The target was a HisA/HisF family protein from a Candidatus Verstraetearchaeota archaeon.

Target sequence: MLVIPAIDVKEGVVVQAFKGFRESYKPIESVLCDSREPLDVAKKFAELGFKALYVADLDSIMYGKLNLKLYEELGKLPVKVMLDAGVSTRQGVEKLLRCGVSQVVIGTEGIVDVEEVKEIFNEFDNNVALSLDLKEDKIISLSPLLCGKRPNEALKELINAPIKDVLLIDLAKVGSFLGIDLKQVMELKSVLKDGRLFVGGGVRGLDDILMLKRVSVDGVLVASALHRGLLKVSELKEMGLI

Starting minibinder sequence: DDDDDDDDDDDERRRRRLMEYLEALVAMYHVAAAMLRRSGGSGSSSARAALARAKRILKYLIRRVYRLLYF

Computed backbone of the complex, before any changes:
């Protein structure tokens, strides 16, 4: 299991995500990095020894404003980059992969047509991942087939495609330290079976991470707990989590 | 109050129109996506590019209407 820094970008800077209130997100204050520039923060996490990064471009997710220059620079980093830029079409996925990022994350939030997304997973295989975006325990989506469902029910609509990597991201818990809902995690693992599950939102500290490791979660997305020093990089290294 | 009732009726009428726009935009997106699936690369590349552009514009509009409904 890996701990994966989550980097949220808005208006050219790394911002502190909080409960999905994206318009109100402020630039980060971090014990790990003095810079708020996305590439500087990503480089710092790579230097600290993290093997993968999750990047969410909120300007692209919310307004369709792709930042291809940033994505190309991220693609040059010597770590796996998982990018959510709000893309849910074949052409969009191909464009982001050409920038050199390791994996394009397709969030339920931006899905309009489920069949279109299944075809993307059939074509791009390991280079795409599905994000199950939650608010108040329900999937947010532009698709009537997904919107308002529980995560395990929404995944069932998509699981006949070869989806190997799934992220469960609880937007209402991001930056809040409200803790992880293990029941949702276990229900989702039962639907996913042999796939990989990544969990984000509400991580309070090392105890939550160890609990997720015991239930065989493959990765944990963390932001606030790292920036605030509630998770020590040295401890994560000693435990083989980075 | 009558003012409260008038405000609620105007808001409800606006919401109903937005819901109608959202449904139409989503339906048009599904049609464009289905047309791209059926063409399977055998259609002209300019026609496929036009459909891809239409889908991108439709998704942008769908997201905008969605925000107006649920902001």
């Amino acid at each position: 299991m890996l701990v994966i820094p989550a980097i949220d970008v808005k208006e050219g800077v790394v911002v502190q995500a909080f409960k999905g209130f994206r318009e109100s997100y402020k630039p980060i204050e971090s014990v790990l990095c003095d810079s708020r520039e996305p590439l500087d923060v990503a480089k710092k996490f790579a230097e600290l020894g993290f093997k993968a990064l999750y990047v969410a471009d909120l300007d692209s997710i919310m307004y369709g404003k792709l930042n291809l220059k940033l994505y190309e620079e991220l693609g040059k980093l010597p770590v796996k980059v998982m990018l959510d830029a709000g893309v849910s079409t074949r052409q969009g996925v191909e464009k982001l992969l050409r920038c050199g990022v390791s994996q394009v994350v397709i969030g339920t939030e931006g899905i309009v047509d489920v069949e279109e997304v299944k075809e993307i997973f059939n074509e791009f295989d390991n280079n795409v991942a599905l994000s199950l975006d939650l608010k108040e325990d329900k999937i947010i989506s532009l698709s009537p087939l997904l919107c308002g469902k529980r995560p395990n029910e929404a995944l069932k609509e998509l699981i006949n495609a070869p989806i190997k990597d799934v992220l469960l991201i609880d937007l209402a818990k991001v930056g809040s330290f409200l803790g992880i809902d293990l029941k949702q995690v276990m229900e989702l693992k039962s639907v996913l079976k042999d796939g990989r599950l990544f969990v984000g939102g509400g991580v309070r500290g090392l105890d939550d991470i160890l609990m997720l490791k015991r239930v065989s979660v493959d990765g944990v997305l963390v932001a606030s707990a790292l920036h605030r020093g509630l998770l020590k990089v040295s401890e994560l290294k000693e435990m083989g989590l980075i | 109050d009558d003012d409260d009732d008038d405000d609620d009726d105007d808001d409800e009428r606006r919401r109903r129109r937005l819901m109608e726009y959202l449904e139409a935009l989503v339906a048009m997106y599904h049609v464009a996506a289905a047309m791209l699936r059926r063409s399977g690369g055998s259609g002209s590349s300019s026609a496929r590019a036009a459909l891809a552009r239409a889908k991108r514009i439709l998704k942008y509009l769908i997201r905008r209407v969605y925000r107006l409904l649920y902001f």

All structures and binding outcomes here were predicted by computer, and none was measured.

## Mutant 1: E20A and A24D

When E20A and A24D were applied to the starting binder, predicted binding weakened. Neither helix 1 position had held a steady contact with the target, and the mutant could not be placed reliably. Aspartate is a poorer helix former than alanine, which may have mattered. The starting design remained the template, the best so far and the base for the next swaps.

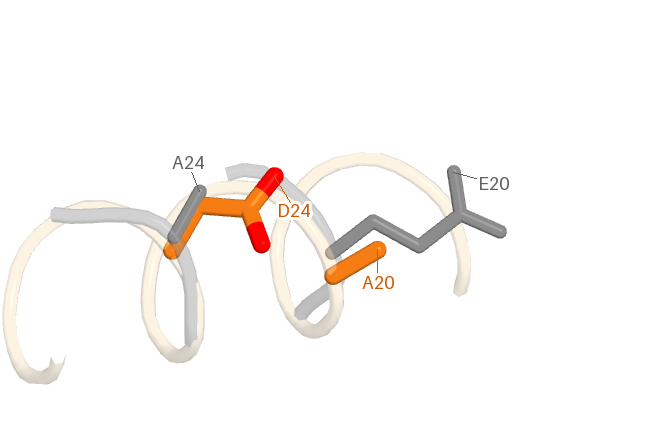
E20A and A24D on the earlier pose, with old side chains gray and new ones orange; target residues, blue in close-ups, are too distant to appear. Dashes in these pictures mark polar contacts in a single prediction; the text follows the consensus of the predictions, so the two can differ.

## Mutant 2: D2P and Y70H

The binder was altered by D2P and Y70H, and its predicted grip tightened. Neither position, one early in helix 1 and the other late in helix 2, touched the target steadily before or after. Binder Y66 gained a contact with target C147, but that did not reveal which swap helped. This mutant became the template.

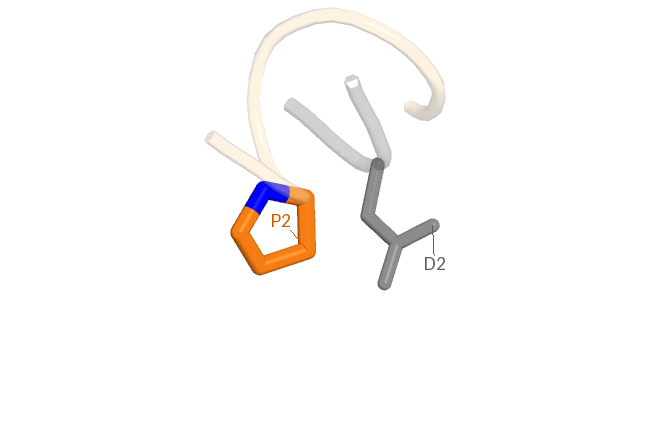
D2P, with the old binder laid onto the new pose and no target residue close enough to draw.

## Mutant 3: Y29N

With Y29N in helix 1, computed binding went down sharply. The tyrosine had rested against target V112 and D113 and hydrogen-bonded to target E116. The mutant had no reliable placement. Asparagine can form hydrogen bonds, but it probably lacked the reach and broad ring needed to span this patch. The swap was dropped.

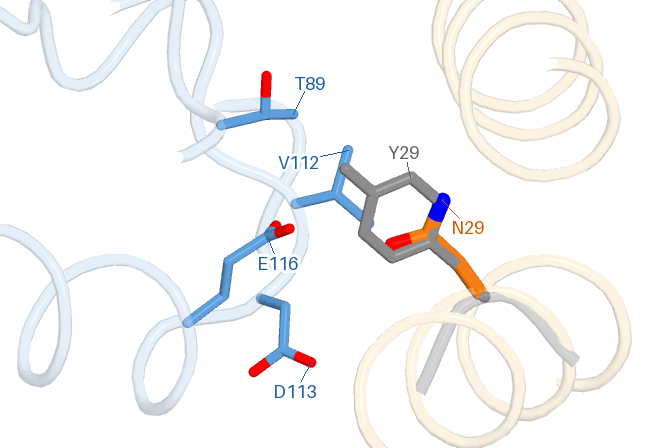
Y29N on the earlier pose, beside target T89, V112, D113 and E116.

## Mutant 4: L36F and R48K

When L36F and R48K were applied, the modelled interaction weakened. Position 36 in helix 1 had no steady contact either way, while position 48 in helix 2 lost a faint touch on target Q91.

The binder also shifted. Its L22 met target L142, its Y29 hydrogen-bonded to target D113, and its K59 paired with target E116. However, binder H30 let go of target D113, and binder R37 stopped lying against target E119. The trade appeared unfavorable, and neither swap was kept.

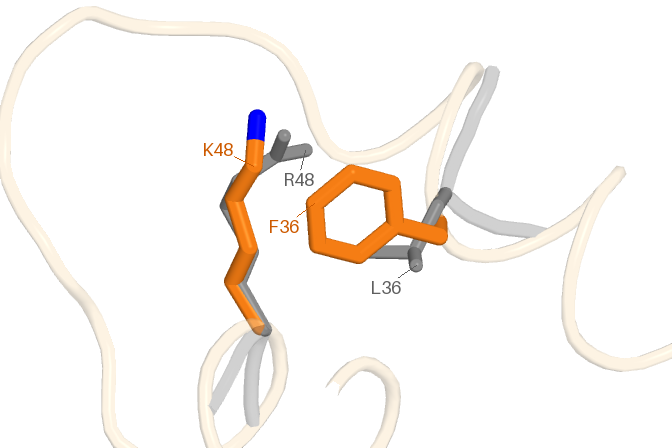
R48K and L36F, with the old binder laid onto the new pose and no target residue close enough to draw.

## Mutant 5: R38Q and K59Y

The binder received R38Q and K59Y, and its predicted hold tightened. Position 38 in helix 1 made no steady contact in either form. In helix 2, K59 had hydrogen-bonded to target S88 and the backbone of G86 and G110, while lying against G110, V112 and L142. Tyrosine retained the S88 bond and settled against target T89 and V112.

Binder L22 and V26 gained nonpolar contacts with target L142 and V112, respectively, and binder H30 traded its bond to target D113 for one to the V112 backbone. Binder R63 lost touch with target L142, as did binder Y66 with target C147. A ring may have suited this uncharged patch better than lysine, although K59Y was not tested alone. Both swaps entered the template.

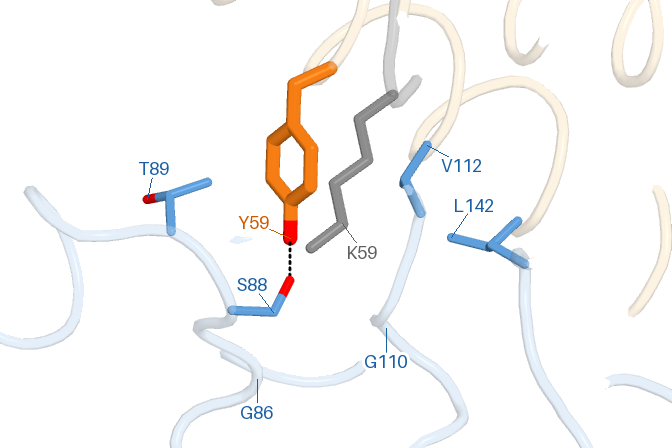
K59Y among target G86, S88, T89, G110, V112 and L142.

## Mutant 6: E20A, R56D and F71E

With E20A, R56D and F71E, predicted binding stayed about flat. Position 20 remained clear of the target, and position 56 in helix 2 only grazed target Q91 with either charge. Replacing the terminal phenylalanine removed contacts with target R22 and M62, while binder Y59 gained a hydrogen bond to the target G110 backbone. The tolerance of E20A here pointed toward A24D as the problem in mutant 1. The template stood.

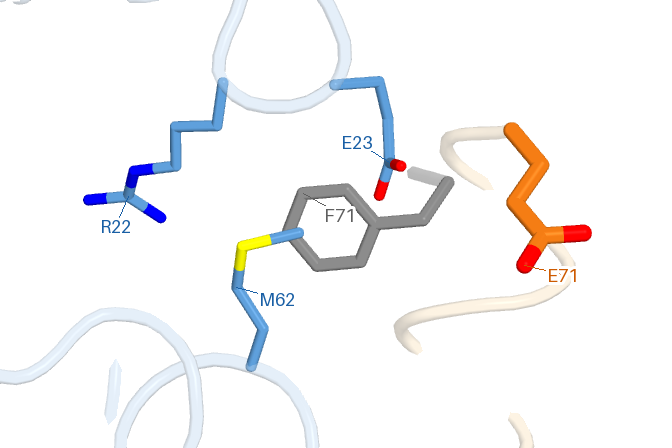
F71E near target R22, E23 and M62.

## Mutant 7: L22R and Y59A

When L22R and Y59A were applied, predicted binding weakened greatly. Binder L22 in helix 1 had leaned on target L142, and Y59 had covered target T89 and V112 while bonding to S88. No dependable arrangement emerged for the mutant. A charge beside leucine or the loss of the ring could each have been responsible. Both swaps were discarded.

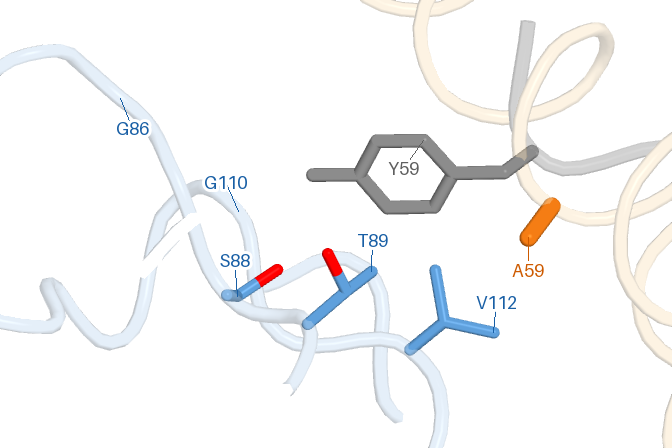
Y59A beside target G86, S88, T89, G110 and V112.

## Mutant 8: R37K

The binder was altered by R37K, and its modelled grip loosened drastically. This helix 1 arginine had formed a salt bridge with target D113 and lain against E119. With lysine, the binder's position became uncertain. Positive charge alone was evidently insufficient, perhaps because arginine's longer reach and flat, hydrogen-bonding tip fitted the acidic cluster better. Arginine stayed.

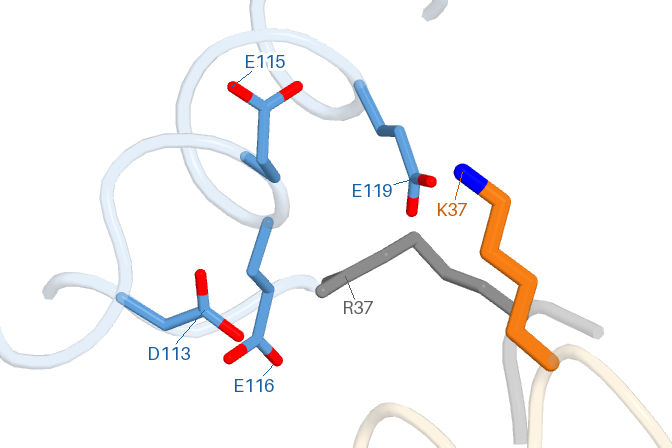
R37K facing target D113, E115, E116 and E119.

## Mutant 9: H30Q

With H30Q in helix 1, computed binding went up. Histidine had hydrogen-bonded to the target V112 backbone and pressed against V112 and D113. Glutamine preserved only the hydrogen bond, and binder R67 lost its bond to the target M62 backbone. Fewer contacts did not explain the gain, though a flexible amide may have met the backbone more comfortably than a ring. H30Q joined the template.

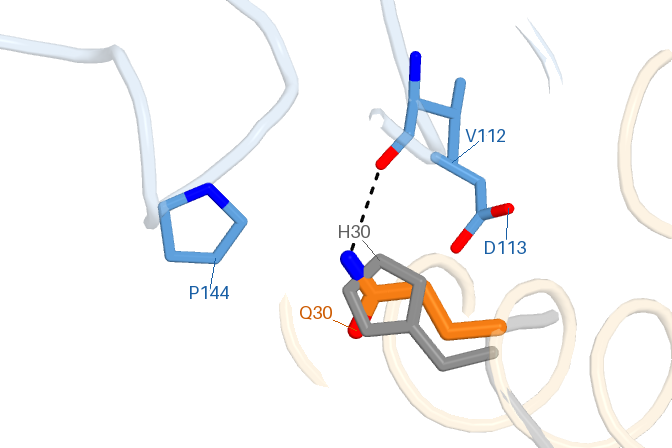
H30Q near target V112, D113 and P144.

## Mutant 10: G40R, V65T and F71Q

When G40R, V65T and F71Q were applied, the predicted interaction strengthened. In the loop between the binder's helices, G40 had made no steady contact, whereas arginine formed a salt bridge with target E119. Position 65 in helix 2 and terminal position 71 had no lasting contact in either the template or the mutant. The new charge pair was a plausible cause, but it was not isolated. All three swaps were carried forward.

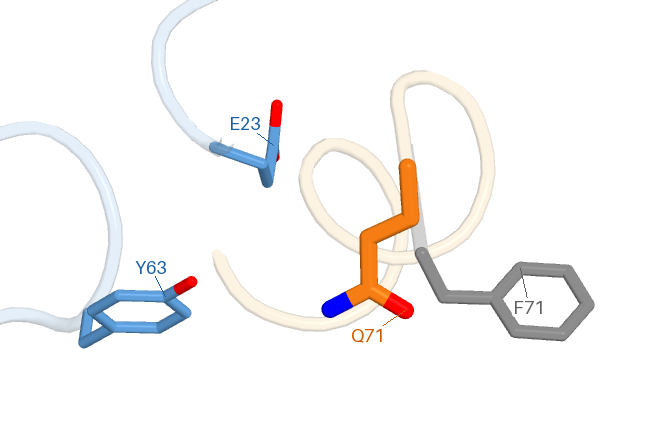
F71Q near target E23 and Y63.

## Mutant 11: V26L and R63T

The binder took on V26L and R63T, and its predicted hold loosened severely. In helix 1, V26 had touched target V112 and P144, but leucine touched only V112. In helix 2, R63 had hydrogen-bonded to the backbone of target I61 and G86, which the short threonine did not reach. Binder Y59 also lost its bond to the target G86 backbone. Either a poorer nonpolar fit or the missing bonds could have explained the fall, and the template was retained.

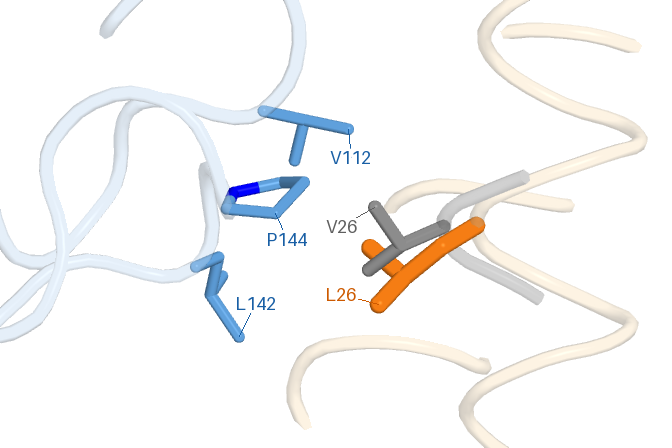
V26L beside target V112, L142 and P144.

## Mutant 12: D5E, S42N and R56D

With D5E, S42N and R56D, modelled binding stayed roughly level. These positions, in helix 1, the loop and helix 2, had no steady target contact before or after. As in mutant 6, reversing the charge at 56 appeared to be tolerated. None of the swaps was adopted.

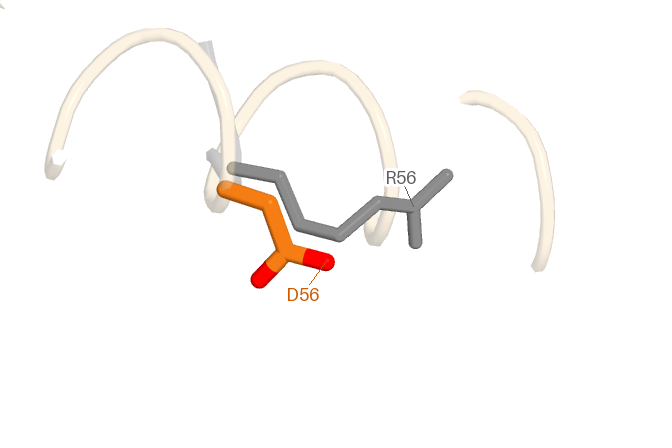
R56D, with no target residue close enough to draw.

## Mutant 13: Y29H and R67Q

When Y29H and R67Q were applied, predicted binding weakened sharply. Histidine still touched target V112 but lacked tyrosine's contacts with D113 and E116, including the E116 hydrogen bond. In helix 2, Q67 maintained arginine's contact with target Y63 and added a bond to the M62 backbone. Binder Y59 lost its bond to the target G86 backbone. Given the Y29N result, the shorter side chain at 29 was the likelier cause. The template was unchanged.

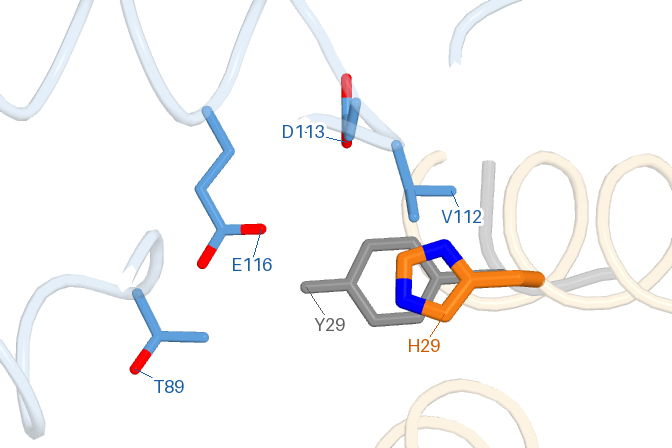
Y29H beside target T89, V112, D113 and E116.

## Mutant 14: V26D

The binder was altered by V26D, and its computed grip loosened greatly. Valine had sat against target V112 and P144, and the mutant found no trustworthy placement. Burying a carboxylate against these nonpolar side chains would probably have stripped it of water without supplying a partner. Valine stayed.

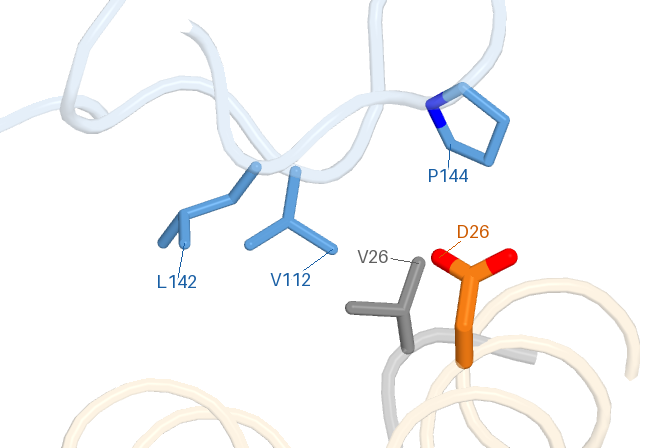
V26D facing target V112, L142 and P144.

## Mutant 15: V26E and K55R

With V26E and K55R, predicted binding went down steeply. The template's V26 had touched target V112 and P144, and its K55 in helix 2 had formed a salt bridge with target E116. The mutant's contacts were too uncertain to read. The result resembled V26D, suggesting that acid was again unwelcome at 26 and leaving the effect of K55R unknown. Both swaps were dropped.

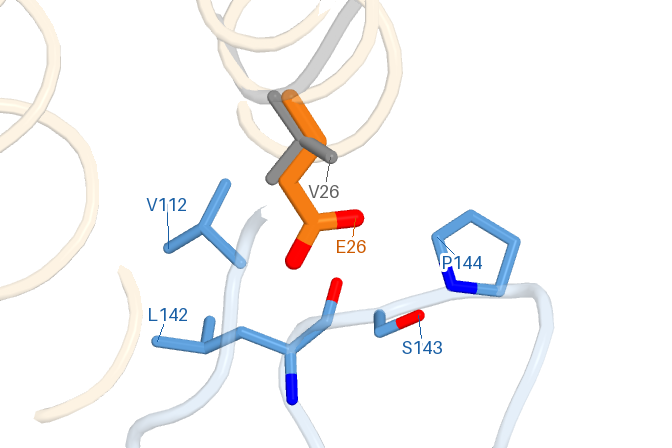
V26E on the earlier pose, near target V112, L142, S143 and P144.

## Mutant 16: H70S

When H70S was applied, predicted binding persisted almost unchanged. Neither side chain at this end of helix 2 engaged the target steadily, so the template seemed not to depend on that ring. Histidine was retained.

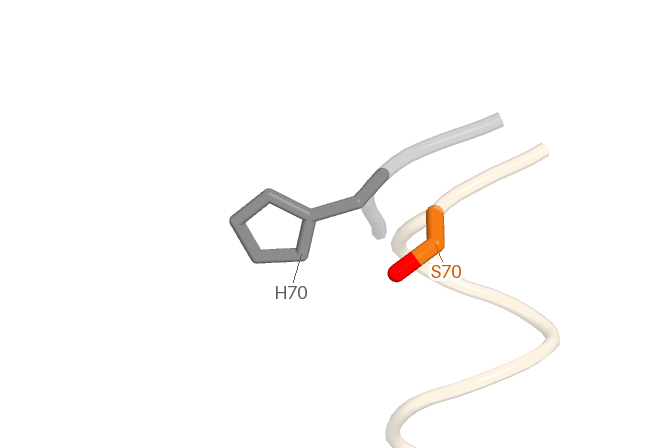
H70S, with no target residue close enough to draw.

## Mutant 17: R67G

The binder was altered by R67G, and its predicted grip tightened. Arginine had rested on target Y63, whereas glycine only brushed M62 and Y63. Binder H70 now lay against target M62, although binder V26 lost target P144 and binder Y59 lost its bond to target S88. Removing the side chain may have let the end of helix 2 settle differently, but the contacts gave no clear explanation. The swap was kept.

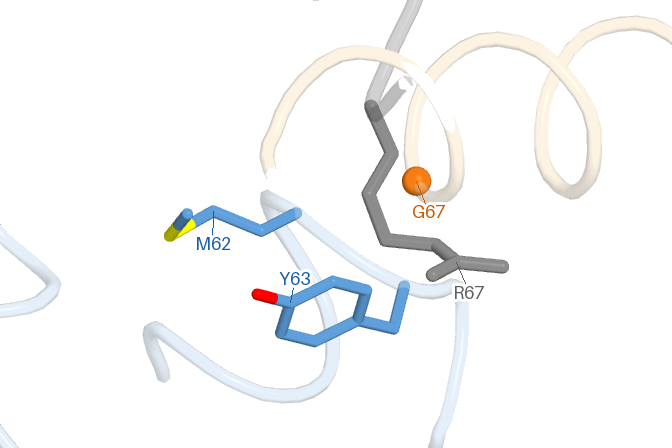
R67G beside target M62 and Y63.

## The resulting design

Mutant 17 was the best overall, with far better predicted binding than the start and a confidently modelled interface. It carried D2P, H30Q, R38Q, G40R, K59Y, V65T, R67G, Y70H and F71Q.

Final sequence: DPDDDDDDDDDERRRRRLMEYLEALVAMYQVAAAMLRQSRGSGSSSARAALARAKRILYYLIRRTYGLLHQ

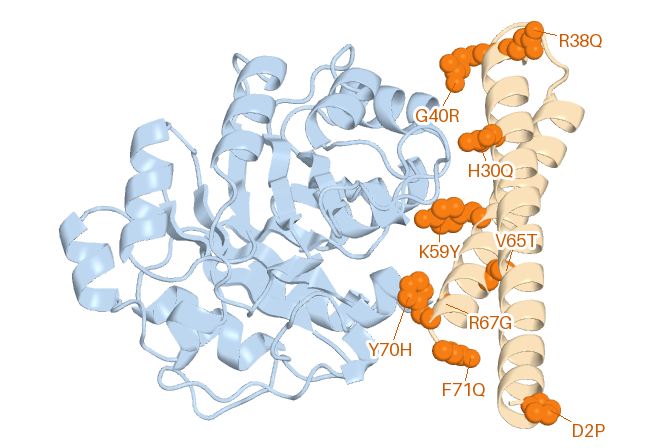
The final complex, with the target pale blue, the binder pale orange and side chains that differ from the start as orange spheres.

## What the target wanted

The predictions favored nonpolar cover over target V112 and L142, supplied by binder L22, V26 and I62, with tyrosines at 29 and 59. Binder Y29 also hydrogen-bonded to target E116, while Y59 lay against target T89 and bonded to the G86 backbone. Glutamine was preferred to histidine at binder position 30, where it bonded to the target V112 backbone.

The target's acidic patch was met by long, positive side chains: binder R37 paired with target D113, binder K55 with target E116, and binder R40 with target E119. Along helix 2, binder R63 bonded to the backbone of target S60 and I61, binder Y66 bonded to target E109 and touched M62 and L142, and binder H70 touched target M62. Glycine was favored over arginine at binder position 67.

The clearest things to avoid in the binder, by these predictions, were acid at 26, a shorter side chain at 29 and lysine at 37. L22R with Y59A, and V26L with R63T, were also strongly disfavored, though only as pairs.